Antibody Fv against a bacterial core-binding domain: interface notes

Target, a core-binding (CB) domain-containing protein from Pseudomonadota: MPESTQLDGTTAPRLLDVLRETLRVRHYSLRTEQQYVNWVRRFLRFHHHRHPREMGAAEVGSFLTHLAVEGQVSASTQNQALSALLLLYRDVLMLNLPG
Starting design, heavy chain (HC) and light chain (LC): VH: EVQLQQSGPELVQPGASVKISCKTSGYTFSDNYMHWVKQSHGKSLEWIGGIDPRIDEPSYKQSFKDKATLTVDKSSSTAYMELNSLTSEDSAVYYCATSNFGYWGQGTLVTVSA VL: DILLTQSPAILSVSPGERVSFSCRASQSISDYLHWFQQRINGSPRLLIEYASMLEDGIPSRFSGSGSGTDFTLTINSVESEDIADYYCQQSYDSPVTFGSGTKLEIK

Predicted structure:
């Protein structure tokens, strides 16, 4: 039995459901859960459905640049997007983003 | 681009088996759950089950446990569903779909004739 | 299994009208309700996740609302390309279930 796949959400039937459970355990509000789900959805779409385990700091950076340049989002909004992606990698996938 | 290409339509006799393929491209097959869905004429979509391709572990809706067998071939990025002991109740269009149901195959029509 | 009841079975509207699709769950499913479009001879297409989160690439005339047991999909100005069947789907509990569908017709 592959050990790593039973401890993270890599191949969950709905990766976003695992993300939401993680946020609920940490006592985030429903509004924050919804916002984080949306940021992760946009990130994955931006990278053409590459699995987040295959991506890292460079891909996160490219997405944030896209938001700032093409999306015209505020610094506060960009920080929220970053927080969502960091939670995805560190707490759902059990990975560190090298920096 | 993500693509799920299913095998062509099947016309089969009662009691036979059929194996439907779902060949994928444009994403990492082994990192994504694969769902299978049945759509009978005039009826809604019904989840059959799915498979975790990383550990080759299927899960089934209880009513399909003895009907369907889900497998994967990671080297060809292809998922398979085998339906056994076919009856007229199994005549339907069958779909494969990615995690979160974001992408779907084009469907495979299975017709079970008397 | 969680039953999703869609009403009405058929909606018939003129181009440019606002239309709303109803989906009712047999128990509370929080906001774990998703909407799909299926055009004739086509595969289902994801429109909305988690009741209100519009999928990228879907026109902004589509929106969703609701939580608990009652959910609504709305098209604020119907276009001819919107002729299709519409389905809701829940991911709150296993097995995944879909609603019976609502057919949208254009007069």
């Amino acid at each position: 039995m592959p050990e790593s796949t039973q401890l993270d959400g890599t191949t969950a039937p709905r990766l976003l459901d695992v993300l939401r459970e993680t946020l609920r355990v940490r006592h985030y509000s429903l509004r924050t859960e919804q916002q984080y789900v949306n940021w992760v959805r946009r990130f994955l779409r931006f990278h053409h459905h590459r699995h987040p385990r295959e991506m890292g700091a460079a891909e996160v950076g490219s997405f944030l640049t896209h938001l700032a340049v093409e999306g015209q989002v505020s610094a506060s909004t960009q920080n929220q997007a970053l927080s969502a992606l960091l939670l995805l990698y560190r707490d759902v996938l059990m990975l560190n983003l090298p920096g | 681009e993500v693509q799920l290409q299913q095998s062509g339509p099947e016309l089969v006799q009662p009691g036979a088996s059929v194996k439907i393929s779902c060949k994928t491209s444009g994403y990492t097959f082994s990192d994504n759950y694969m769902h299978w869905v049945k759509q009978s004429h005039g009826k809604s979509l019904e989840w059959i089950g799915g498979i975790d391709p990383r550990i080759d572990e299927p899960s089934y809706k209880q009513s399909f446990k003895d009907k369907a067998t889900l497998t994967v071939d990671k080297s060809s990025s292809t998922a398979y569903m085998e339906l056994n002991s076919l009856t007229s109740e199994d005549s339907a269009v069958y779909y494969c779909a990615t995690s979160n149901f974001g992408y779907w195959g084009q469907g495979t029509l299975v017709t079970v004739s008397a | 299994d969680i039953l999703l009841t869609q009403s009405p079975a058929i909606l018939s509207v003129s181009p440019g009208e606002r239309v709303s699709f109803s989906c009712r769950a047999s128990q509370s499913i929080s906001d774990y309700l998703h909407w799909f479009q299926q055009r004739i001879n086509g595969s289902p297409r994801l429109l909305i996740e988690y009741a209100s989160m519009l999928e990228d690439g879907i026109p902004s005339r589509f929106s969703g609302s609701g939580s608990g047991t009652d959910f609504t999909l709305t098209i604020n100005s119907v276009e001819s390309e919107d002729i299709a069947d519409y389905y809701c789907q829940q991911s709150y509990d296993s097995p995944v279930t879909f609603g019976s569908g609502t057919k949208l017709e254009i007069k």

In these notes, structures and binding effects alike are computed, not measured. Residues marked HC or LC belong to the binder, and unmarked ones belong to the target. Numbering simply runs along each chain as shown, so it does not follow the usual antibody schemes.

The site combines a loop (Gln6 to Arg14), nearby helices, and a second loop around His49 and His51. It is rich in arginine: Arg14, Arg20, Arg24, Arg41, Arg45 and Arg53 all lie within it, with Asp8, Asp17 and Glu54 as acidic spots. In the starting model, HC covers the first loop and the Arg53/Glu54 edge. HC Tyr33 packs on Ala12 and Pro13, and HC Arg54 forms a salt bridge with Asp8. LC covers the helices, where LC Asp31 pairs with Arg20, LC Glu49 with Arg14 and Arg41, and LC Glu55 with Arg41. LC Tyr50 packs on Leu16, Arg20 and Val37 and hydrogen-bonds to Asp17.

Round 1 combines HC D31Y, LC L54R and LC D93N. The binder bearing these substitutions is predicted to engage the target more tightly than the starting design does, and it becomes the parent. HC Asp31 packs on Thr10 and His51 but sits close to Glu54, which has the same charge. Tyr31 keeps those contacts and the backbone hydrogen bond to His51, and also packs on Arg53 and Glu54. Losing the like charge and gaining a larger surface may help. LC residue 54 bonds to Arg41 through its backbone before and after, and LC residue 93 has no steady contact either way. The three changes are not separated.

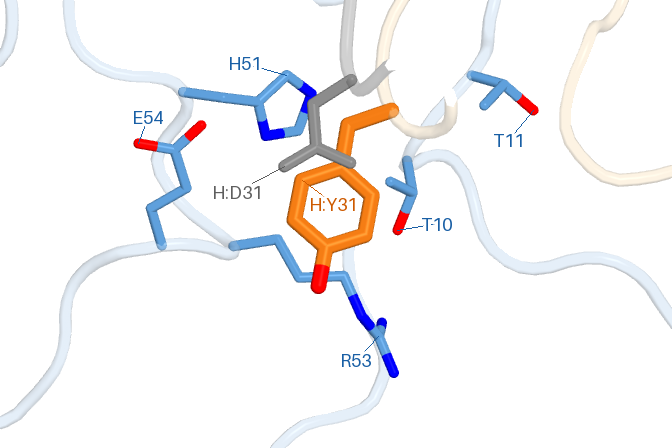
Close-up of HC D31Y near Thr10, Thr11, His51, Arg53 and Glu54, with the old side chain gray, the new one orange and the target's residues blue. Throughout, dashed lines are the polar contacts of just the one model drawn; the text counts only contacts that most of the models share.

Round 2 tests HC Y33I with LC D56L. Predicted binding strength for this variant is far lower than for the parent, which stays in place. The modelling no longer places the binder confidently, so its new contacts cannot be read. In the parent, HC Tyr33 packs on Ala12 and Pro13, while LC Asp56 packs on Arg45 and hydrogen-bonds to His49. Leucine has neither the charge nor the polarity of aspartate, which probably suits this basic patch poorly.

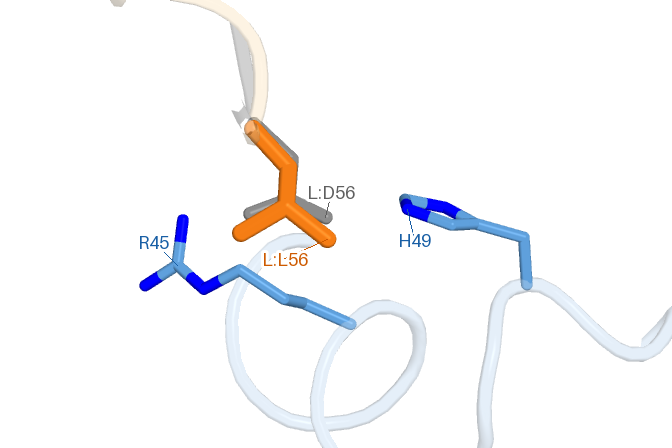
Close-up of LC D56L near Arg45 and His49, with the variant laid onto the earlier design's pose.

Round 3 pairs HC H35R with LC Y32W. Together they appear strongly detrimental to predicted binding, and the parent is kept. HC His35 packs on Pro13 and its side chain hydrogen-bonds to that residue's backbone; LC Tyr32 packs on Asp17 and Arg20. No reliable placement remains for the variant. Both new side chains are larger, so crowding is a possible cause, though the pair cannot be split.

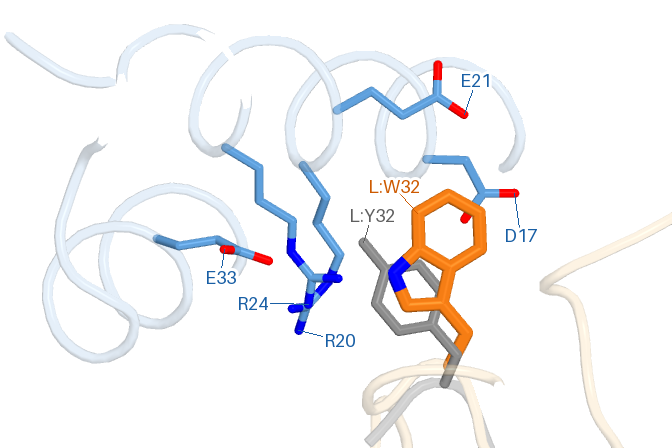
Close-up of LC Y32W near Asp17, Arg20, Glu21, Arg24 and Glu33.

Round 4 makes three heavy-chain substitutions: Y33W, N100S and F101G. The resulting binder is predicted to engage the target far less tightly than the parent does, and is dropped. HC Tyr33 sits on Ala12 and Pro13, HC Asn100 bonds to Arg14 through its backbone, and HC Phe101 makes only slight contact with Arg14. The model gives no trustworthy pose for the variant. Tryptophan's extra bulk may fit badly against the small Ala12 and Pro13, but the other two changes could matter as much.

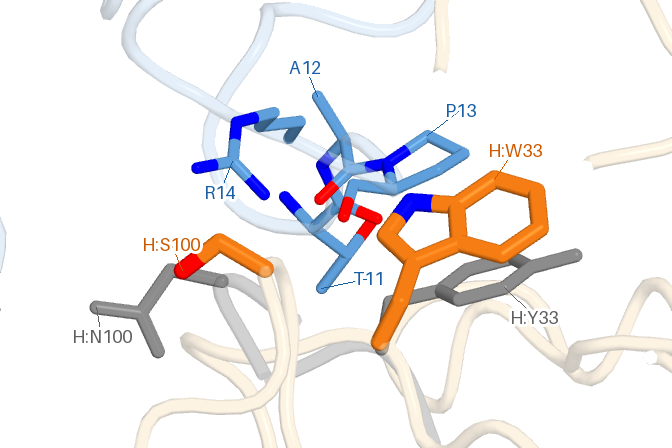
Close-up of HC Y33W and HC N100S near Thr11, Ala12, Pro13 and Arg14, with the variant laid onto the earlier design's pose.

Round 5 brings HC Y31D, LC R54L and LC D56S. Predicted binding strength is far lower than for the parent, which remains. Here the variant's contacts can still be read. HC Asp31 keeps the backbone bond to His51 and packs on His51 and Arg53, but loses Thr10 and again places a negative charge near Glu54. LC Ser56 still packs on Arg45 without the hydrogen bond to His49. LC Leu54 keeps its backbone bond to Arg41, while neighbouring LC Met53 loses its own. The like charge at Glu54 is a plausible contributor, not a proven one.

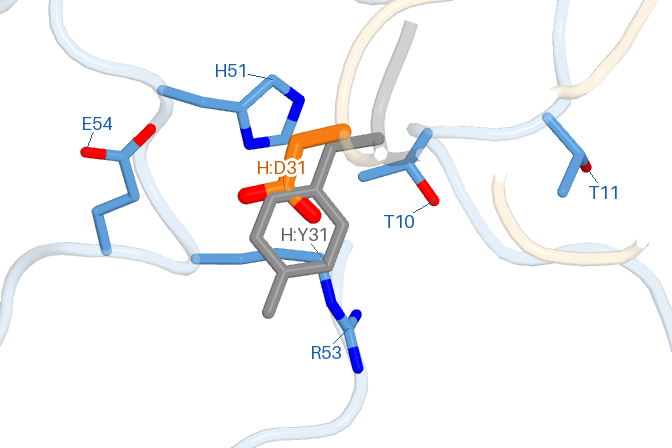
Close-up of HC Y31D near Thr10, Thr11, His51, Arg53 and Glu54.

Round 6 carries HC Y33M, HC R54Q and LC E49R. The set appears highly detrimental to modelled binding, and the parent is unchanged. HC Arg54 forms a salt bridge with Asp8, and LC Glu49 does the same with Arg14 and Arg41. Glutamine has no charge to offer Asp8, and an arginine at LC 49 would face two like charges. That mismatch probably weighs on the result, and the pose is no longer dependable. HC Met33 also gives up the aromatic ring over Ala12 and Pro13.

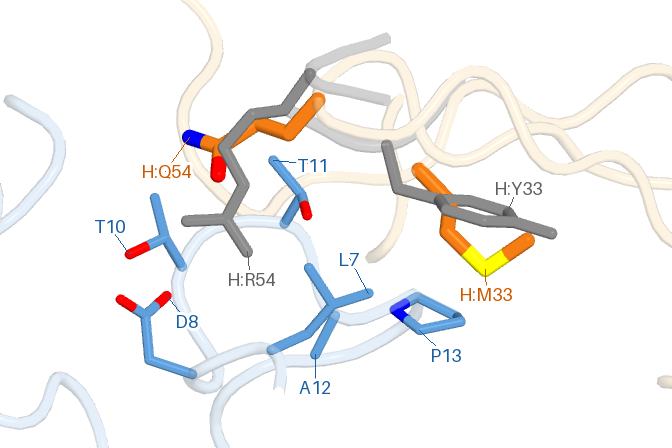
Close-up of HC R54Q and HC Y33M near Leu7, Asp8, Thr10, Thr11, Ala12 and Pro13, with the variant laid onto the earlier design's pose.

Round 7 joins HC N32Q and LC Y32Q. This binder is predicted to engage the target more tightly than the parent does, so both substitutions are carried forward in a new parent. HC residue 32 touches Thr11 and His51 only lightly, before and after. On the light chain, Tyr32 packs on Asp17 and Arg20, whereas Gln32 hydrogen-bonds to Asp17 and Arg24. A polar, uncharged side chain may suit this charged surface, although the round does not isolate the light-chain change.

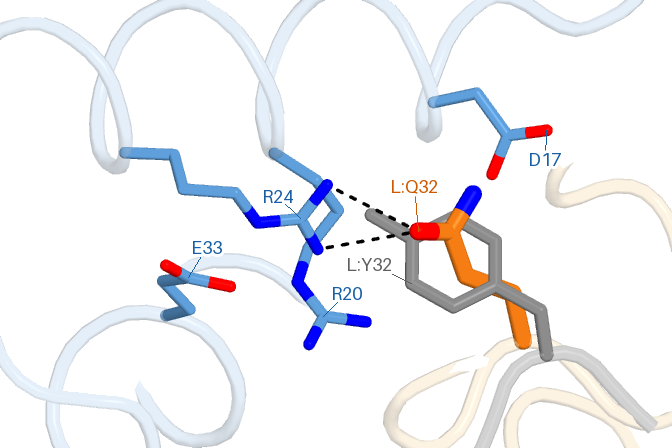
Close-up of LC Y32Q near Asp17, Arg20, Arg24 and Glu33.

Round 8 tries HC Y31F and LC Y50H. Predicted binding strength drops far below the parent's, and neither change is kept. LC Tyr50 packs on Leu16, Asp17 and Val37 and hydrogen-bonds to Asp17, including its backbone. Histidine is smaller and may cover less of that surface. HC Phe31 differs from tyrosine only by a hydroxyl, and the known contacts do not show why that would matter. The variant has no dependable pose to consult.

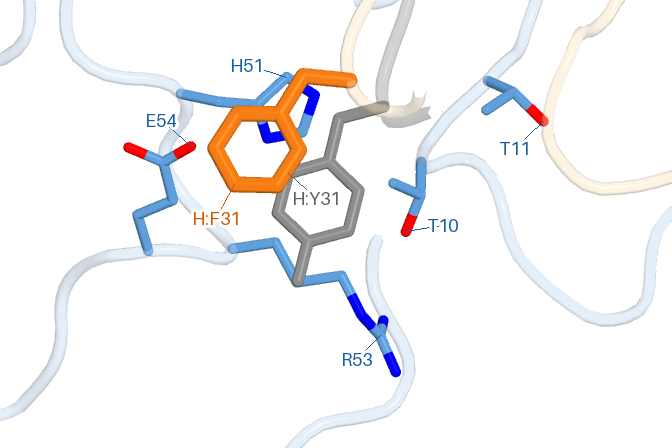
Close-up of HC Y31F near Thr10, Thr11, His51, Arg53 and Glu54, with the variant laid onto the earlier design's pose.

Round 9 introduces HC Y31H, HC E57Q and LC Q32K. Together they appear severely detrimental to predicted binding, and the parent stands. HC Glu57 has no steady contact to lose. HC Tyr31 packs on Thr10, His51, Arg53 and Glu54, and LC Gln32 hydrogen-bonds to Asp17 and Arg24. Lysine at LC 32 would bring a positive charge towards Arg24, a likely source of repulsion. With the pose uncertain, the shares cannot be assigned.

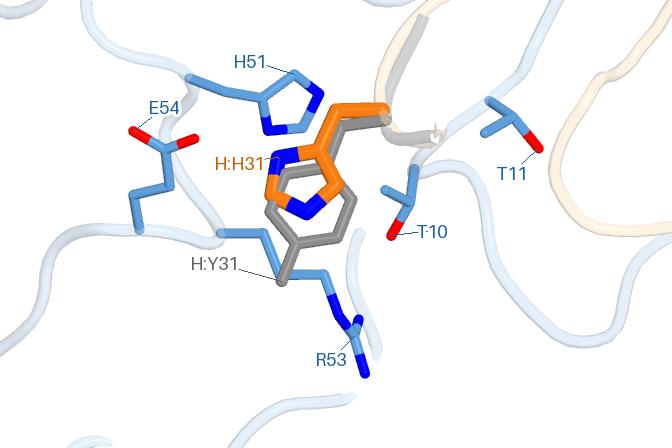
Close-up of HC Y31H near Thr10, Thr11, His51, Arg53 and Glu54, with the variant laid onto the earlier design's pose.

Round 10 sets HC Y31V and HC Y33S beside LC E49Y. The triple variant is predicted to engage the target much less tightly than the parent does, and is set aside. Both heavy-chain changes remove aromatic rings, one from the Thr10/His51/Arg53/Glu54 surface and one from Ala12 and Pro13. LC Tyr49 lacks the charge that pairs with Arg14 and Arg41. Lost surface and lost charge both offer reasonable explanations, and the binder is no longer confidently placed.

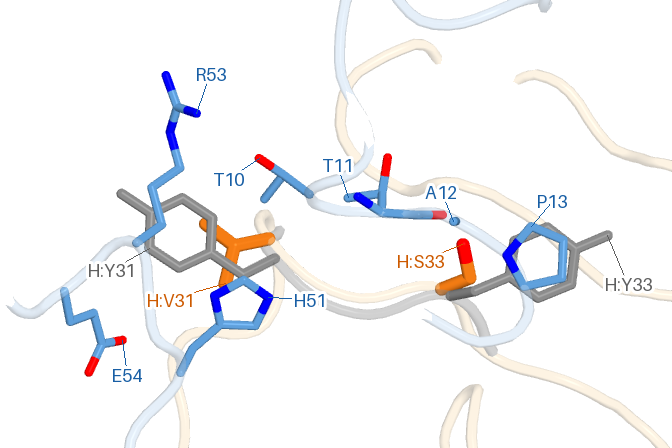
Close-up of HC Y31V and HC Y33S near Thr10, Thr11, Ala12, Pro13, His51, Arg53 and Glu54, with the variant laid onto the earlier design's pose.

Round 11 changes HC F101L and LC Y92Q. Predicted binding strength is far lower than for the parent, which is retained. The contacts do not explain so large a drop: HC Phe101 only grazes Arg14, and LC Tyr92 only grazes Arg24. The variant's own pose is too uncertain to help.

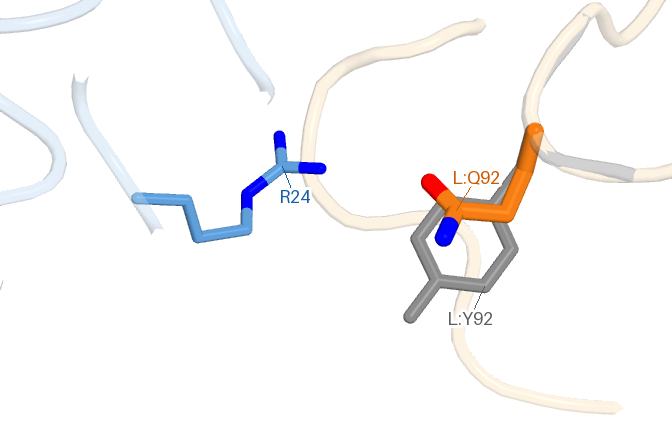
Close-up of LC Y92Q near Arg24, with the variant laid onto the earlier design's pose.

Round 12 puts in HC Y31W, LC Q32I and LC Y50A. The combination appears very detrimental to modelled binding, and the parent is kept. Isoleucine cannot replace the side-chain hydrogen bonds from LC Gln32 to Asp17 and Arg24, and alanine removes nearly all of the LC Tyr50 side chain that covers Leu16, Asp17 and Val37. These light-chain losses probably contribute; the effect of HC Trp31 is unclear, as no firm pose survives.

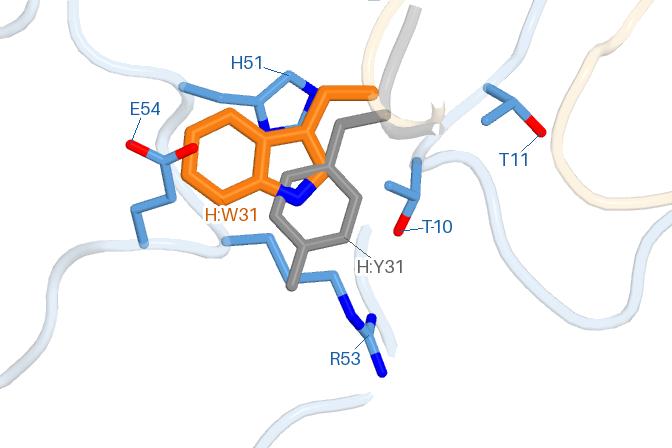
Close-up of HC Y31W near Thr10, Thr11, His51, Arg53 and Glu54, with the variant laid onto the earlier design's pose.

Round 13 alters three acidic residues: HC D52E, LC D31Q and LC E49D. This binder is predicted to engage the target far less tightly than the parent does, and goes no further. HC Asp52 packs on and hydrogen-bonds to Thr11. LC Asp31 forms a salt bridge with Arg20 and a hydrogen bond to Gln34. Glutamine at LC 31 has no charge for Arg20, a likely cost. The other two keep their charge but change length, and with no reliable pose their effects stay unresolved.

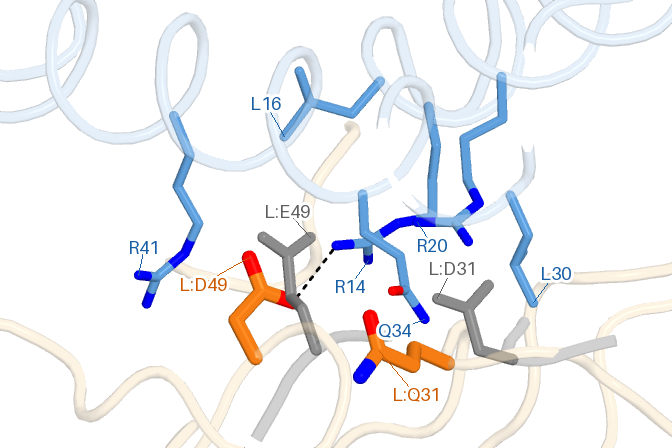
Close-up of LC D31Q and LC E49D near Arg14, Leu16, Arg20, Leu30, Gln34 and Arg41.

Round 14 links HC Y31F and HC Y103L. Predicted binding strength is much lower than the parent's, so the parent holds. HC Phe31 could in principle preserve most of tyrosine's packing, and HC Tyr103 has only marginal contact with His49. The contacts therefore leave the size of the loss unexplained, and the variant's placement is not trustworthy.

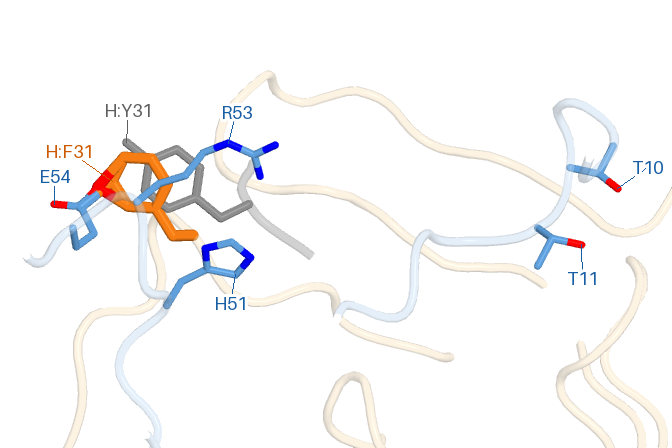
Close-up of HC Y31F near Thr10, Thr11, His51, Arg53 and Glu54.

Round 15 mixes HC Y31M, HC Y33W and LC Y92S. The trio appears strongly detrimental to predicted binding, and the parent continues. Methionine removes the ring that lies against Thr10, His51, Arg53 and Glu54, while tryptophan puts a larger one over Ala12 and Pro13. A change in size at either place may disturb the fit. LC Tyr92 contributes little visible contact, and the lack of a confident pose prevents a finer reading.

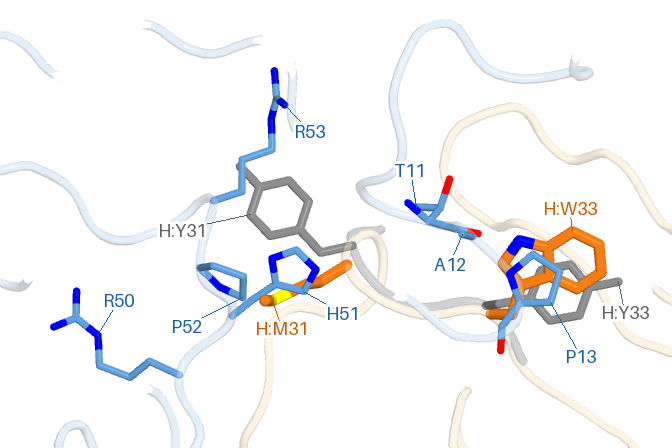
Close-up of HC Y31M and HC Y33W near Thr11, Ala12, Pro13, Arg50, His51, Pro52 and Arg53, with the variant laid onto the earlier design's pose.

Round 16 applies HC D52G and LC E49D. The binder is predicted to engage the target far less tightly than the parent does, and is not adopted. Glycine has no side chain with which to hydrogen-bond to Thr11, so that contact is probably lost. LC Asp49 keeps the negative charge facing Arg14 and Arg41 on a shorter side chain. Which change costs more is unknown, and the new pose is unreliable.

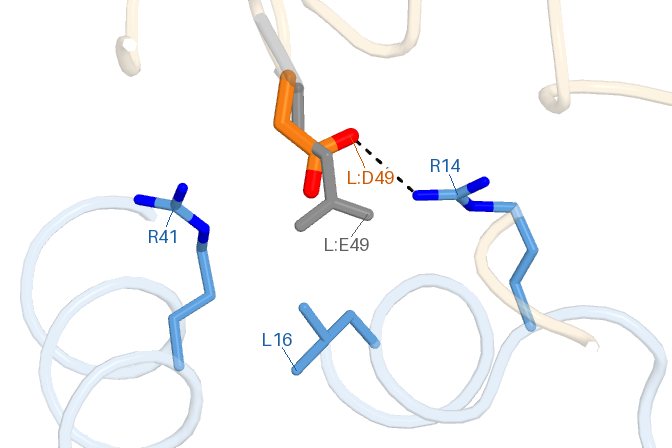
Close-up of LC E49D near Arg14, Leu16 and Arg41.

Round 17 examines HC Y33F and LC E55I. Predicted binding strength is far lower than for the parent, which is unchanged. LC Glu55 forms a salt bridge with Arg41, and uncharged isoleucine cannot, a likely reason for some of the loss. HC Phe33 keeps the ring over Ala12 and Pro13 and lacks only the hydroxyl, so its part is harder to judge without a confident pose.

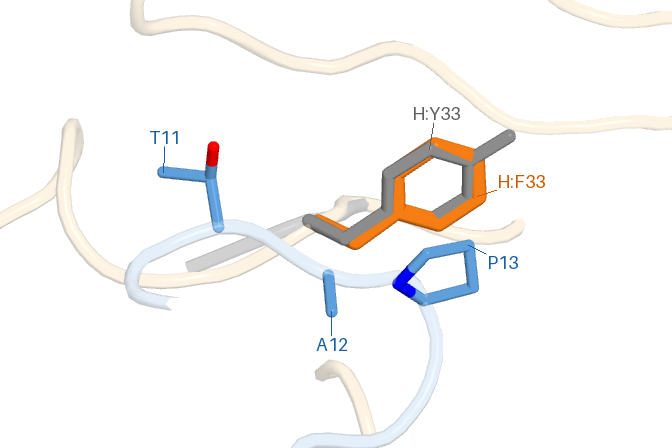
Close-up of HC Y33F near Thr11, Ala12 and Pro13, with the variant laid onto the earlier design's pose.

The overall best is the parent from round 7, which carries HC D31Y, HC N32Q, LC Y32Q, LC L54R and LC D93N. It is predicted to bind far better than the starting design, with moderate confidence in its interface.

Final design, HC and LC: VH: EVQLQQSGPELVQPGASVKISCKTSGYTFSYQYMHWVKQSHGKSLEWIGGIDPRIDEPSYKQSFKDKATLTVDKSSSTAYMELNSLTSEDSAVYYCATSNFGYWGQGTLVTVSA VL: DILLTQSPAILSVSPGERVSFSCRASQSISDQLHWFQQRINGSPRLLIEYASMREDGIPSRFSGSGSGTDFTLTINSVESEDIADYYCQQSYNSPVTFGSGTKLEIK

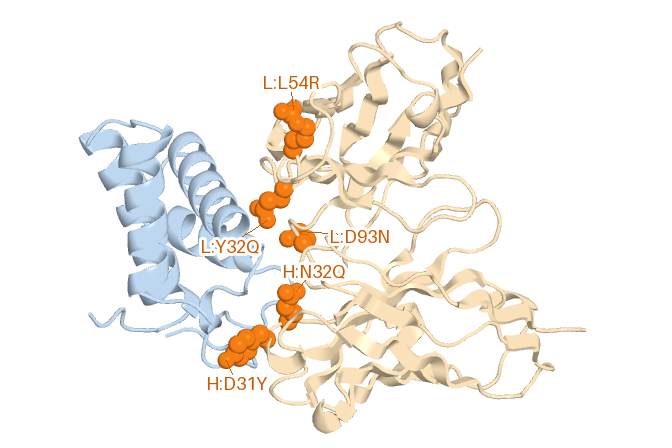
The whole final complex, with the target pale blue, the binder pale orange and the side chains that differ from the start shown as orange spheres.

What this target wants, as far as the predictions favor anything, is negative charge on the light chain facing its arginines. LC Asp31 serves Arg20, LC Glu49 serves Arg14 and Arg41, and LC Glu55 serves Arg41; LC Asp56 adds contacts with Arg45 and His49. Every variant that alters one of these scores far worse, even when LC Glu49 becomes aspartate, but always alongside other changes. LC Tyr50 is best left as a large aromatic that can also hydrogen-bond to Asp17. At LC 32, glutamine is favored over tyrosine, and the tryptophan, lysine and isoleucine variants all fare badly, again in company.

On the heavy chain, the predictions favor tyrosine at 31 and 33: the first lies across Thr10, His51, Arg53 and Glu54, the second on Ala12 and Pro13. No tested replacement holds up at either position, phenylalanine included, though none is tried alone. HC His35 and HC Asp52 are worth keeping for their hydrogen bonds to Pro13 and Thr11, and HC Arg54 for its charge pairing with Asp8. The changes to avoid are positive charge facing the arginines, negative charge beside Glu54, and loss of the polar or charged partners named here. HC Phe101, HC Tyr103 and LC Tyr92 call for caution too: they touch the target little, yet every variant that changes them is predicted to be far weaker, for reasons the contacts do not show.